Researcher: The target is a KilA-N domain-containing protein from Enterobacterales.

Target sequence: MANHVMGYGAPKNHSHLAIEGIFVRRDAAGRFCLNDFQRAAGGEERHNPNRWLRSEMAAQLITELTPDMAFAPVDVVRGGINPGTYACKELVYAYAMWISAAFNLKVIRTFDAVQNTMTTLTSDRIQAGVDLSPGLDTT

Starting minibinder: MTKREAFLAFEALSQAISAQQYENGGDKNLTLKEKVDESIKFFEENMPDPEGKYMIKNLKKLKKMSDEELEKFVDEMSKKYMNEDEDEQ

Here is the predicted structure of the unmutated complex.
Amino acid sequence: MANHVMGYGAPKNHSHLAIEGIFVRRDAAGRFCLNDFQRAAGGEERHNPNRWLRSEMAAQLITELTPDMAFAPVDVVRGGINPGTYACKELVYAYAMWISAAFNLKVIRTFDAVQNTMTTLTSDRIQAGVDLSPGLDTT
Amino acid sequence: MTKREAFLAFEALSQAISAQQYENGGDKNLTLKEKVDESIKFFEENMPDPEGKYMIKNLKKLKKMSDEELEKFVDEMSKKYMNEDEDEQ
């Protein structure tokens, strides 16, 4: 196995998001670590989330999203054990498209697959009369 | 501890704690040592394969550090993580 590479396998828990086998970190607000998407897209320095954040497109999206959200659409964490750029789902899609249309499509399809799975599991468990309460969008 | 082992240990810690913070809406008031222990448990429960065992092996190297050594390790690694991604503003 490639024990010396940057990549690592995703946890087996189905509530965790993985893109191209890369576990995507989330913060307490549920935002997604863009640096993990960067790794999933090939880990190229030119795709650094900070470069994207300086774009006019990112600024415009953040401005449009801010009134609709209970928390900031993006948070840049520079220290501690979880450094990285954490962004809401809408910004993830924009960042992924900035990388490439092909990558954006993979991201969209992965989010769609997770949503469909969580919706189905929740419906089945409610119909079975069991009060199960795992988060629908956990990790 | 080699540079690669240090990086992998930090990534494993970050991955595990990020997952727990999201699931719990934040963490309890845990020390860094307690977070290392929780991270080992996370991989034991969620990644029972050779790659998960490798993550745990690297996390266990952090358990040998004093509290002060671990705090310095985390500070140094977070700075390298953010600085190695070019501009950070």

Modeller: Every structure and binding outcome here is computed rather than measured.

Researcher: Is this binder improved by E11V?

Modeller: It appears not; predicted binding falls sharply. E11, in the binder's first helix, forms a salt bridge with target R39, and with valine there the model cannot place the binder reliably. Valine is short and branches near the backbone, so it may both reach the target poorly and suit the helix badly. The starting design remains the parent.

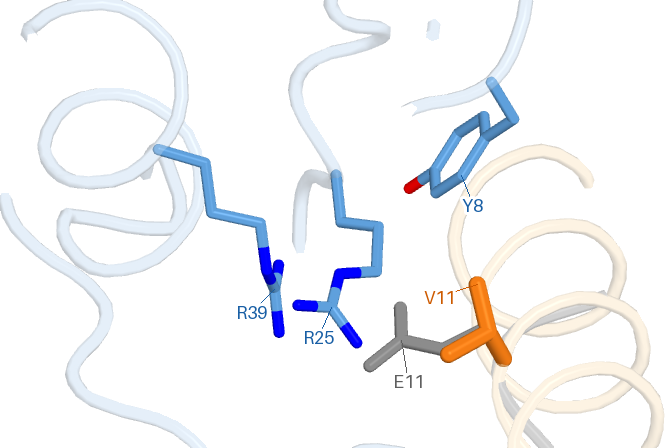
E11V near target Y8, R25 and R39, with the mutant laid onto the parent's pose, the old side chain gray, the new one orange and target residues blue. Each close-up shows one of several predicted models, with close polar atoms joined by dashes; the description keeps to bonds found in a majority of the models.

Researcher: Should I worry that F7W might wreck binding?

Modeller: No, it is predicted to enhance it. F7, also in the first helix, has no consistent contact, whereas tryptophan lies against target A2 and H4. The larger ring probably reaches surface that phenylalanine cannot. Elsewhere, binder N46 and M47 pick up target H14 and A10 respectively, while binder Y81 lets go of target R39. This mutant becomes the parent.

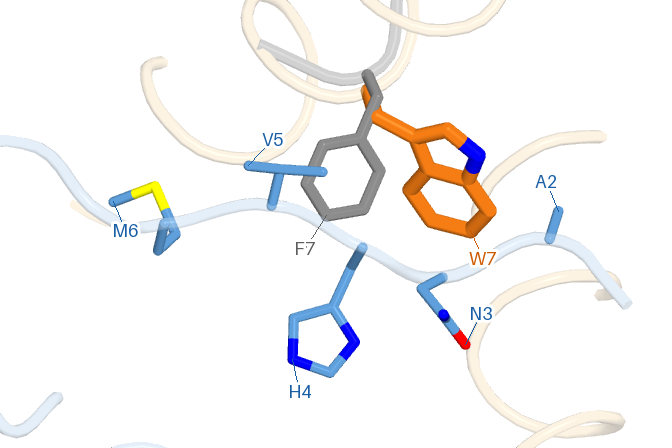
F7W beside target A2, N3, H4, V5 and M6.

Researcher: Is L8D/S14R favourable or unfavourable for binding?

Modeller: Strongly unfavourable in the prediction, with no dependable bound arrangement. In the parent, binder L8 rests against target V5 and Y8, and binder S14 hydrogen-bonds to target R25, N82 and the backbone of I81. Aspartate puts a charge where a hydrophobic contact was, and arginine brings bulk and positive charge next to target R25. Either could be responsible, and neither is kept.

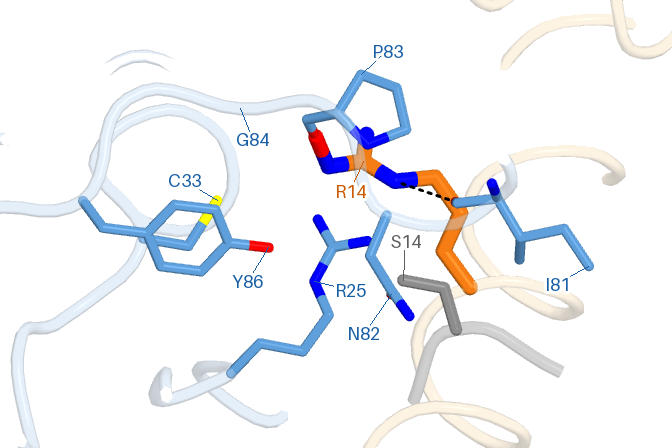
S14R among target R25, I81, N82 and P83.

Researcher: Does the E11Q/E23F mutant hold onto the target as well as the parent does?

Modeller: No, it is expected to hold on far less well, and no convincing complex emerges. In this parent, binder E11 only grazes target V5, while binder E23 lies against target H14 and hydrogen-bonds to it. Phenylalanine cannot make that bond, and the pair strips negative charge from a helix facing several target arginines. Both effects are plausible, but they can't be separated. The parent stays.

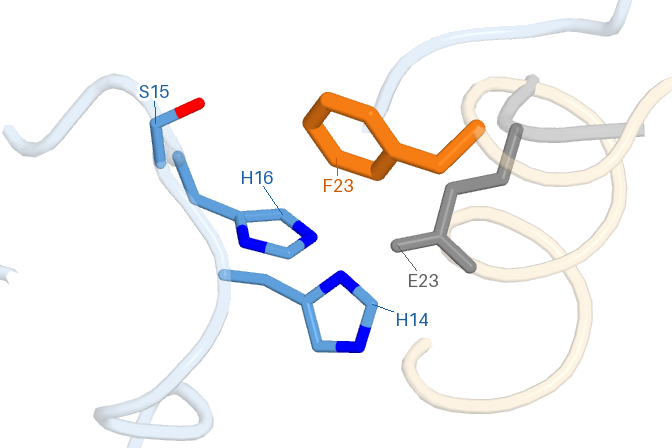
E23F next to target H14, S15 and H16.

Researcher: Tell me what Q21N/Y54F does to affinity.

Modeller: It raises predicted affinity a great deal. The swapped residues' own contacts don't explain it: binder position 21 only brushes target A28 and N82 before and after, and position 54, in the third helix, goes from skimming target Y8 to no lasting contact.

Around them, binder S14 and L32 close against target I81, and the S14 backbone gains a hydrogen bond to target N82, though binder S18 loses its bond to the target R26 backbone. The benefit may come indirectly, through a snugger fit around that isoleucine. Both swaps go into the parent.

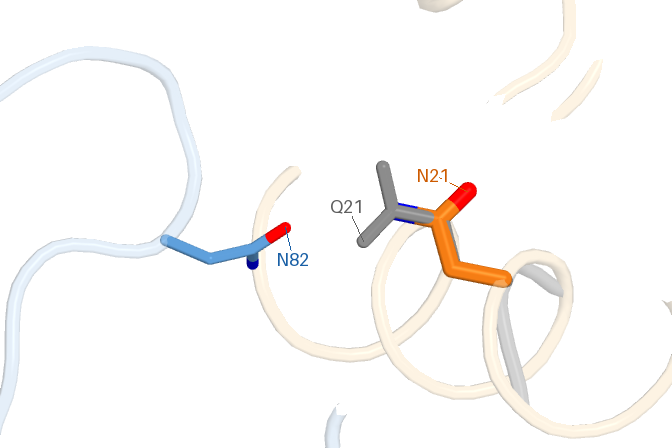
Q21N near target N82.

Researcher: Which direction does binding move with E11M/F54Y?

Modeller: Downward, by the prediction. Binder E11 has its salt bridge to target R39 in this parent, and methionine trades that for glancing contact with target R25, D36 and R39. Position 54 stays clear of the target with either ring. Binder Q15 gains target R25, but binder E23 and F42 stop nestling against target H14, and binder M47 leaves target A10. The lost charge pair or the restored hydroxyl could be the cause. The parent is unchanged.

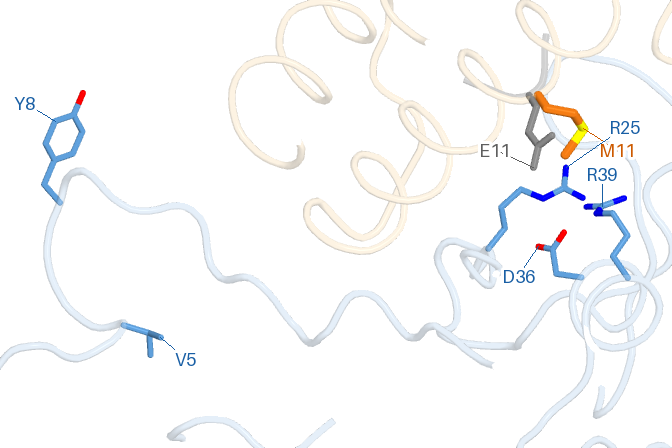
E11M with target V5, Y8, R25, D36 and R39.

Researcher: Is the binder improved by E11M/Y81E?

Modeller: It appears so; predicted binding strengthens. Binder Y81, in the fourth helix, hydrogen-bonds to target R25 and leans on N35 and P83. Glutamate keeps the P83 contact and forms a salt bridge with R25, despite sitting near the target's negative D36. Binder M11 gives up the bridge to R39 and lies along R25.

The binder shifts, bringing its Q15 against R25 too, while its E23 and M47 lose target H14 and A10. My inference is that R25 suits an acid at its charged tip and hydrophobic contact along its stem. E11M also appears in the previous, weaker mutant, so its partner swap seems to matter, though neither is tested alone. This is the new parent.

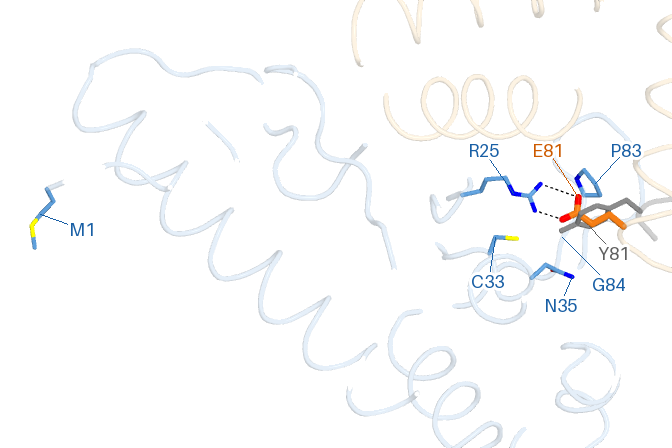
Y81E with target R25, N35, P83 and G84.

Researcher: I'm worried A19V/Y22Q might wreck binding. Should I be?

Modeller: To a degree, yes; binding is predicted to worsen. Binder Y22 hydrogen-bonds to target R26 and covers both R26 and G30, while glutamine keeps only the side-on contact with R26. Binder V19 reaches target H16 and F23, where alanine hardly meets F23. The binder also moves so that its W7, M11 and E81 engage target R39. Those additions bring no net benefit, perhaps because the tyrosine is worth more. The parent stands.

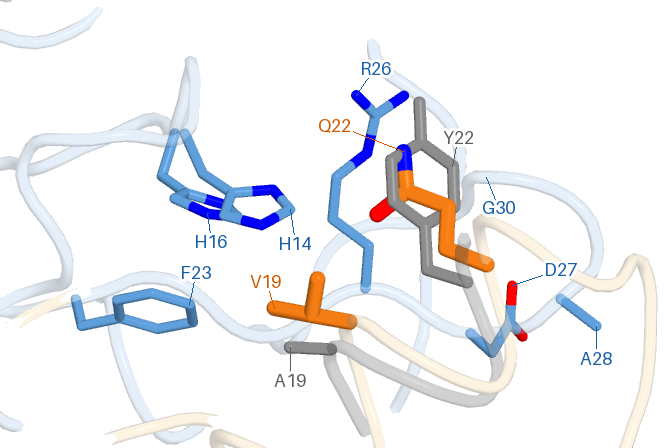
A19V and Y22Q with target H16, F23, R26 and G30.

Researcher: State whether I17Y/S78H is favourable or unfavourable.

Modeller: Very unfavourable, as modelled; the binder finds no trustworthy position. Binder I17 sits against target I81, and binder S78 against target G79 and P83. Both swaps put larger rings against the same glycine-rich target loop, so crowding is a reasonable guess, though either might suffice. Both are dropped.

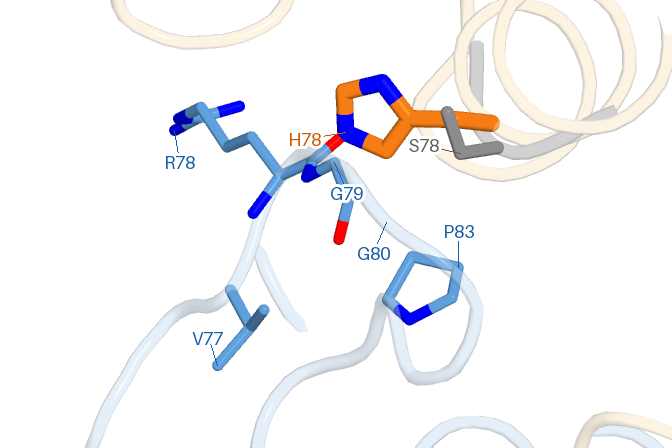
S78H beside target R78, G79, G80 and P83, with the mutant laid onto the parent's pose.

Researcher: Does V74A/E86A hold onto the target as well as before?

Modeller: No, its predicted hold is weaker. Binder V74 fits against target G80 and I81, which alanine scarcely reaches. Near the binder's end, E86 only skirts target N48 and N50, and alanine settles against N50 as the pose changes. Thinner hydrophobic cover on the target loop seems the likelier cost, but the swaps come together. The parent is kept.

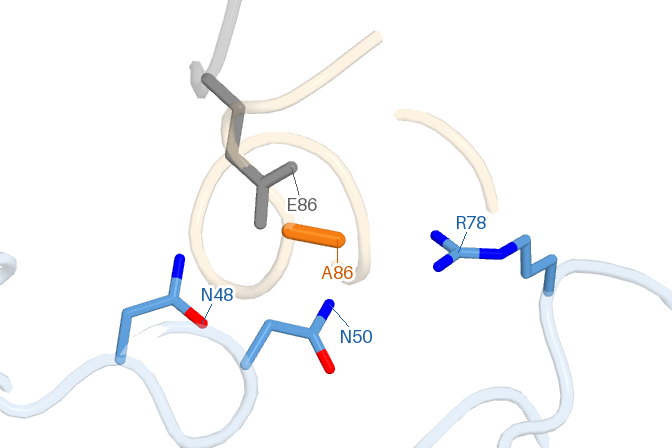
E86A near target N48, N50 and R78, with the old binder laid onto the new pose.

Researcher: What does Y22A/E81D do to affinity?

Modeller: It lowers computed affinity markedly. Alanine at binder position 22 loses the tyrosine's hydrogen bond and close fit, leaving faint contact with target R26, D27 and A28. Binder D81, in a shifted pose, retains target R25 and P83 and adds a salt bridge to R39. Since the acid still pairs, I suspect the missing ring, as with Y22Q, although the shorter aspartate may contribute. Neither swap carries forward.

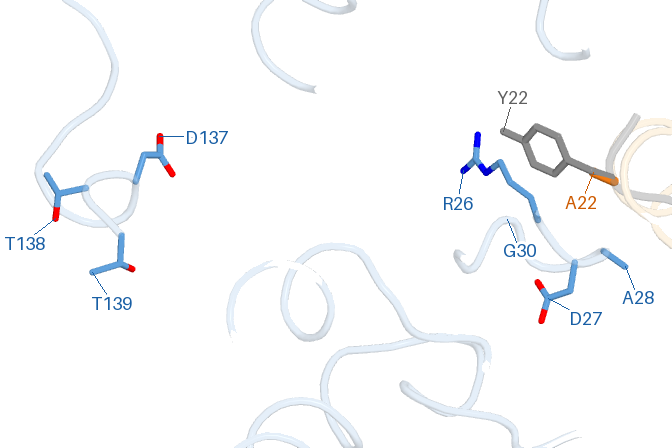
Y22A with target R26, D27, A28 and G30.

Researcher: Which way does binding move with F10K/N46L?

Modeller: Steeply downward in the model. Binder F10 lies across target I81 and P83. Lysine still touches I81 and hydrogen-bonds to its backbone, but loses P83 and brings positive charge near target R25. Position 46, in the binder's second helix, is peripheral with either residue.

The binder moves, and its M11, S14 and Q15 all lose contacts with R25, despite new hydrogen bonds from its S18 and S78 to the target backbone. That suggests lysine disturbs the R25 site, although N46L can't be cleared. The parent remains.

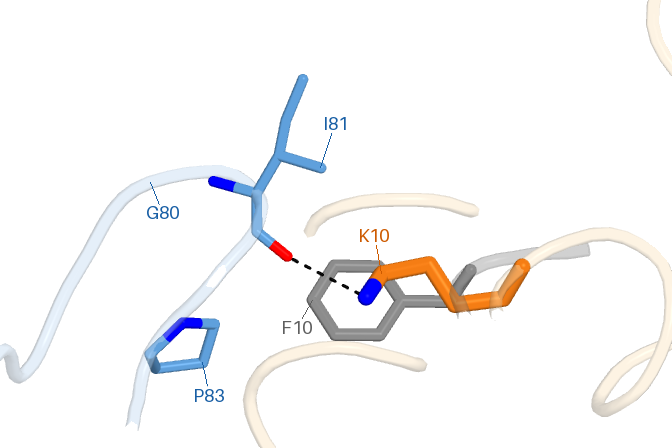
F10K against target G80, I81 and P83.

Researcher: Is the binder improved by E81W?

Modeller: It appears not; predicted binding is much worse. Tryptophan spreads over target R25, N35, R39 and P83 and hydrogen-bonds to the P83 backbone, but the salt bridge to R25 is gone. As the binder shifts, its M47 gains target G9 and P11 and its M82 loses G84. With only one swap, the inference is firmer: broad aromatic contact seems a poor substitute for the charge pair. The parent keeps E81.

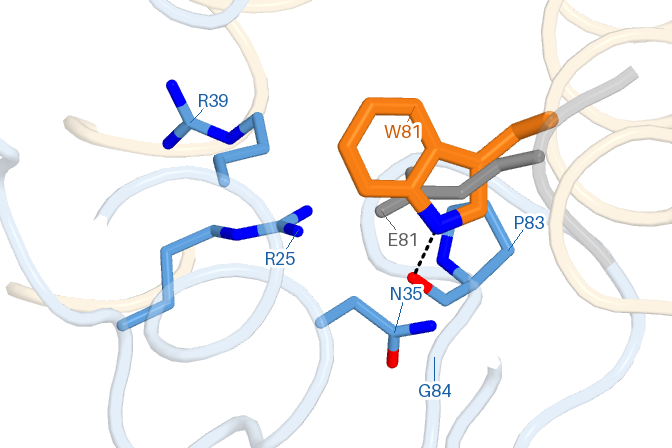
E81W with target R25, N35, R39, P83 and G84.

Researcher: Should I be worried about P48E/E81R?

Modeller: Yes, binding is predicted to worsen greatly. Position 48, in a binder loop, makes no regular contact either way. Binder R81 still meets target P83 but faces R25 with a like charge. The pose shifts, and binder M11 and M82 come away from target R25 and G84 respectively. Repulsion is the natural reading, though losing proline could also loosen the loop. The parent is retained.

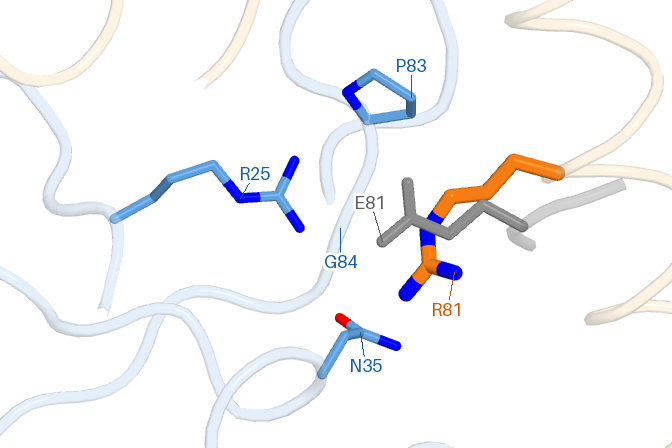
E81R with target R25, N35, P83 and G84.

Researcher: Is Q15M favourable or unfavourable?

Modeller: Unfavourable, according to the prediction. Binder Q15 lies against target F23 and R25; methionine keeps only F23, and the binder moves. The polar amide may sit more comfortably beside the arginine, though it forms no hydrogen bond there that would confirm this. Q15 stays.

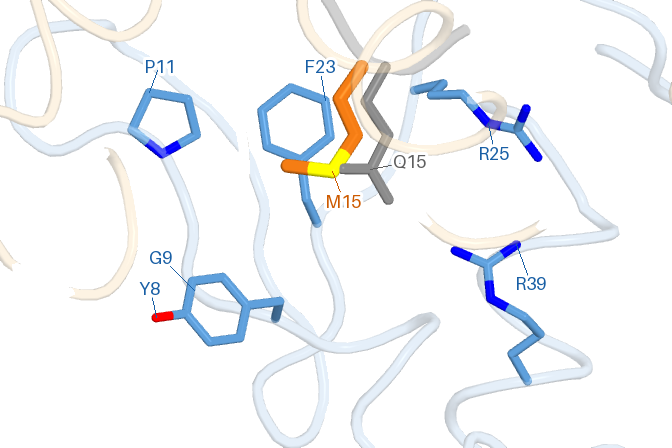
Q15M near target Y8, F23, R25 and R39.

Researcher: Does E23V/M82R hold on as well as the parent?

Modeller: No, it is expected to hold on much less well, and the model settles on no credible complex. Binder E23 has no stable contact in this parent, whereas binder M82 tucks against target R78, P83 and G84. Arginine there would put positive charge beside target R78, a plausible cause, though valine could also unsettle the first helix. Neither swap is kept.

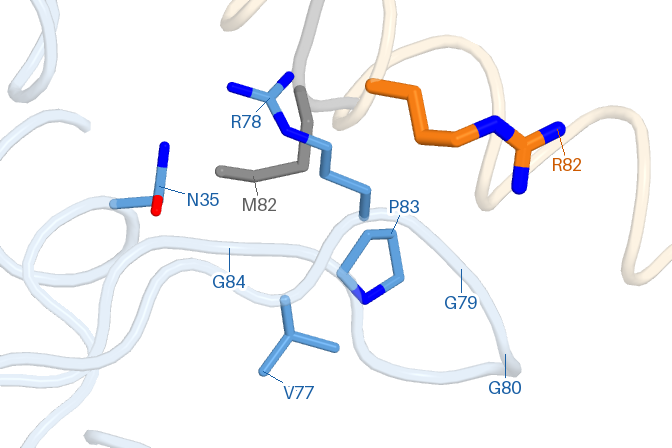
M82R beside target R78, G79, P83 and G84.

Researcher: Which design is best overall?

Modeller: The parent carrying F7W, E11M, Q21N, Y54F and Y81E. It is predicted to bind far better than the starting design, with a confidently modelled interface.

Final sequence: MTKREAWLAFMALSQAISAQNYENGGDKNLTLKEKVDESIKFFEENMPDPEGKFMIKNLKKLKKMSDEELEKFVDEMSKKEMNEDEDEQ

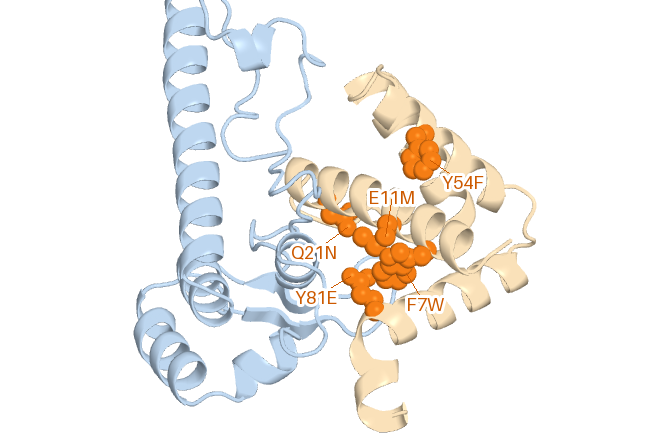
The whole final complex, with the target pale blue, the binder pale orange and side chains that differ from the start as orange spheres.

Researcher: What does this target want from a binder?

Modeller: The predictions favour a close fit around the target loop from R78 to G84, especially I81 and P83. Binder F10, L13, I17, L32, V74 and M82 supply hydrophobic cover, with small serines at 14 and 78 and S14 hydrogen-bonding into the site. At target R25 they favour glutamate at binder position 81, with M11 and Q15 alongside, and at target R26, a tyrosine at binder position 22. W7 and the N21/F54 pair also help in the model, although none has a steady contact in the final complex.

They disfavour positive charge near target R25 or R78, bulkier residues against the loop, trimming binder Y22 or V74, and valine at binder position 11. Most of those lessons come from paired swaps and are tentative. Extra contacts alone are a poor guide: the predictions prefer keeping the fit around target I81 and the charge pair with R25.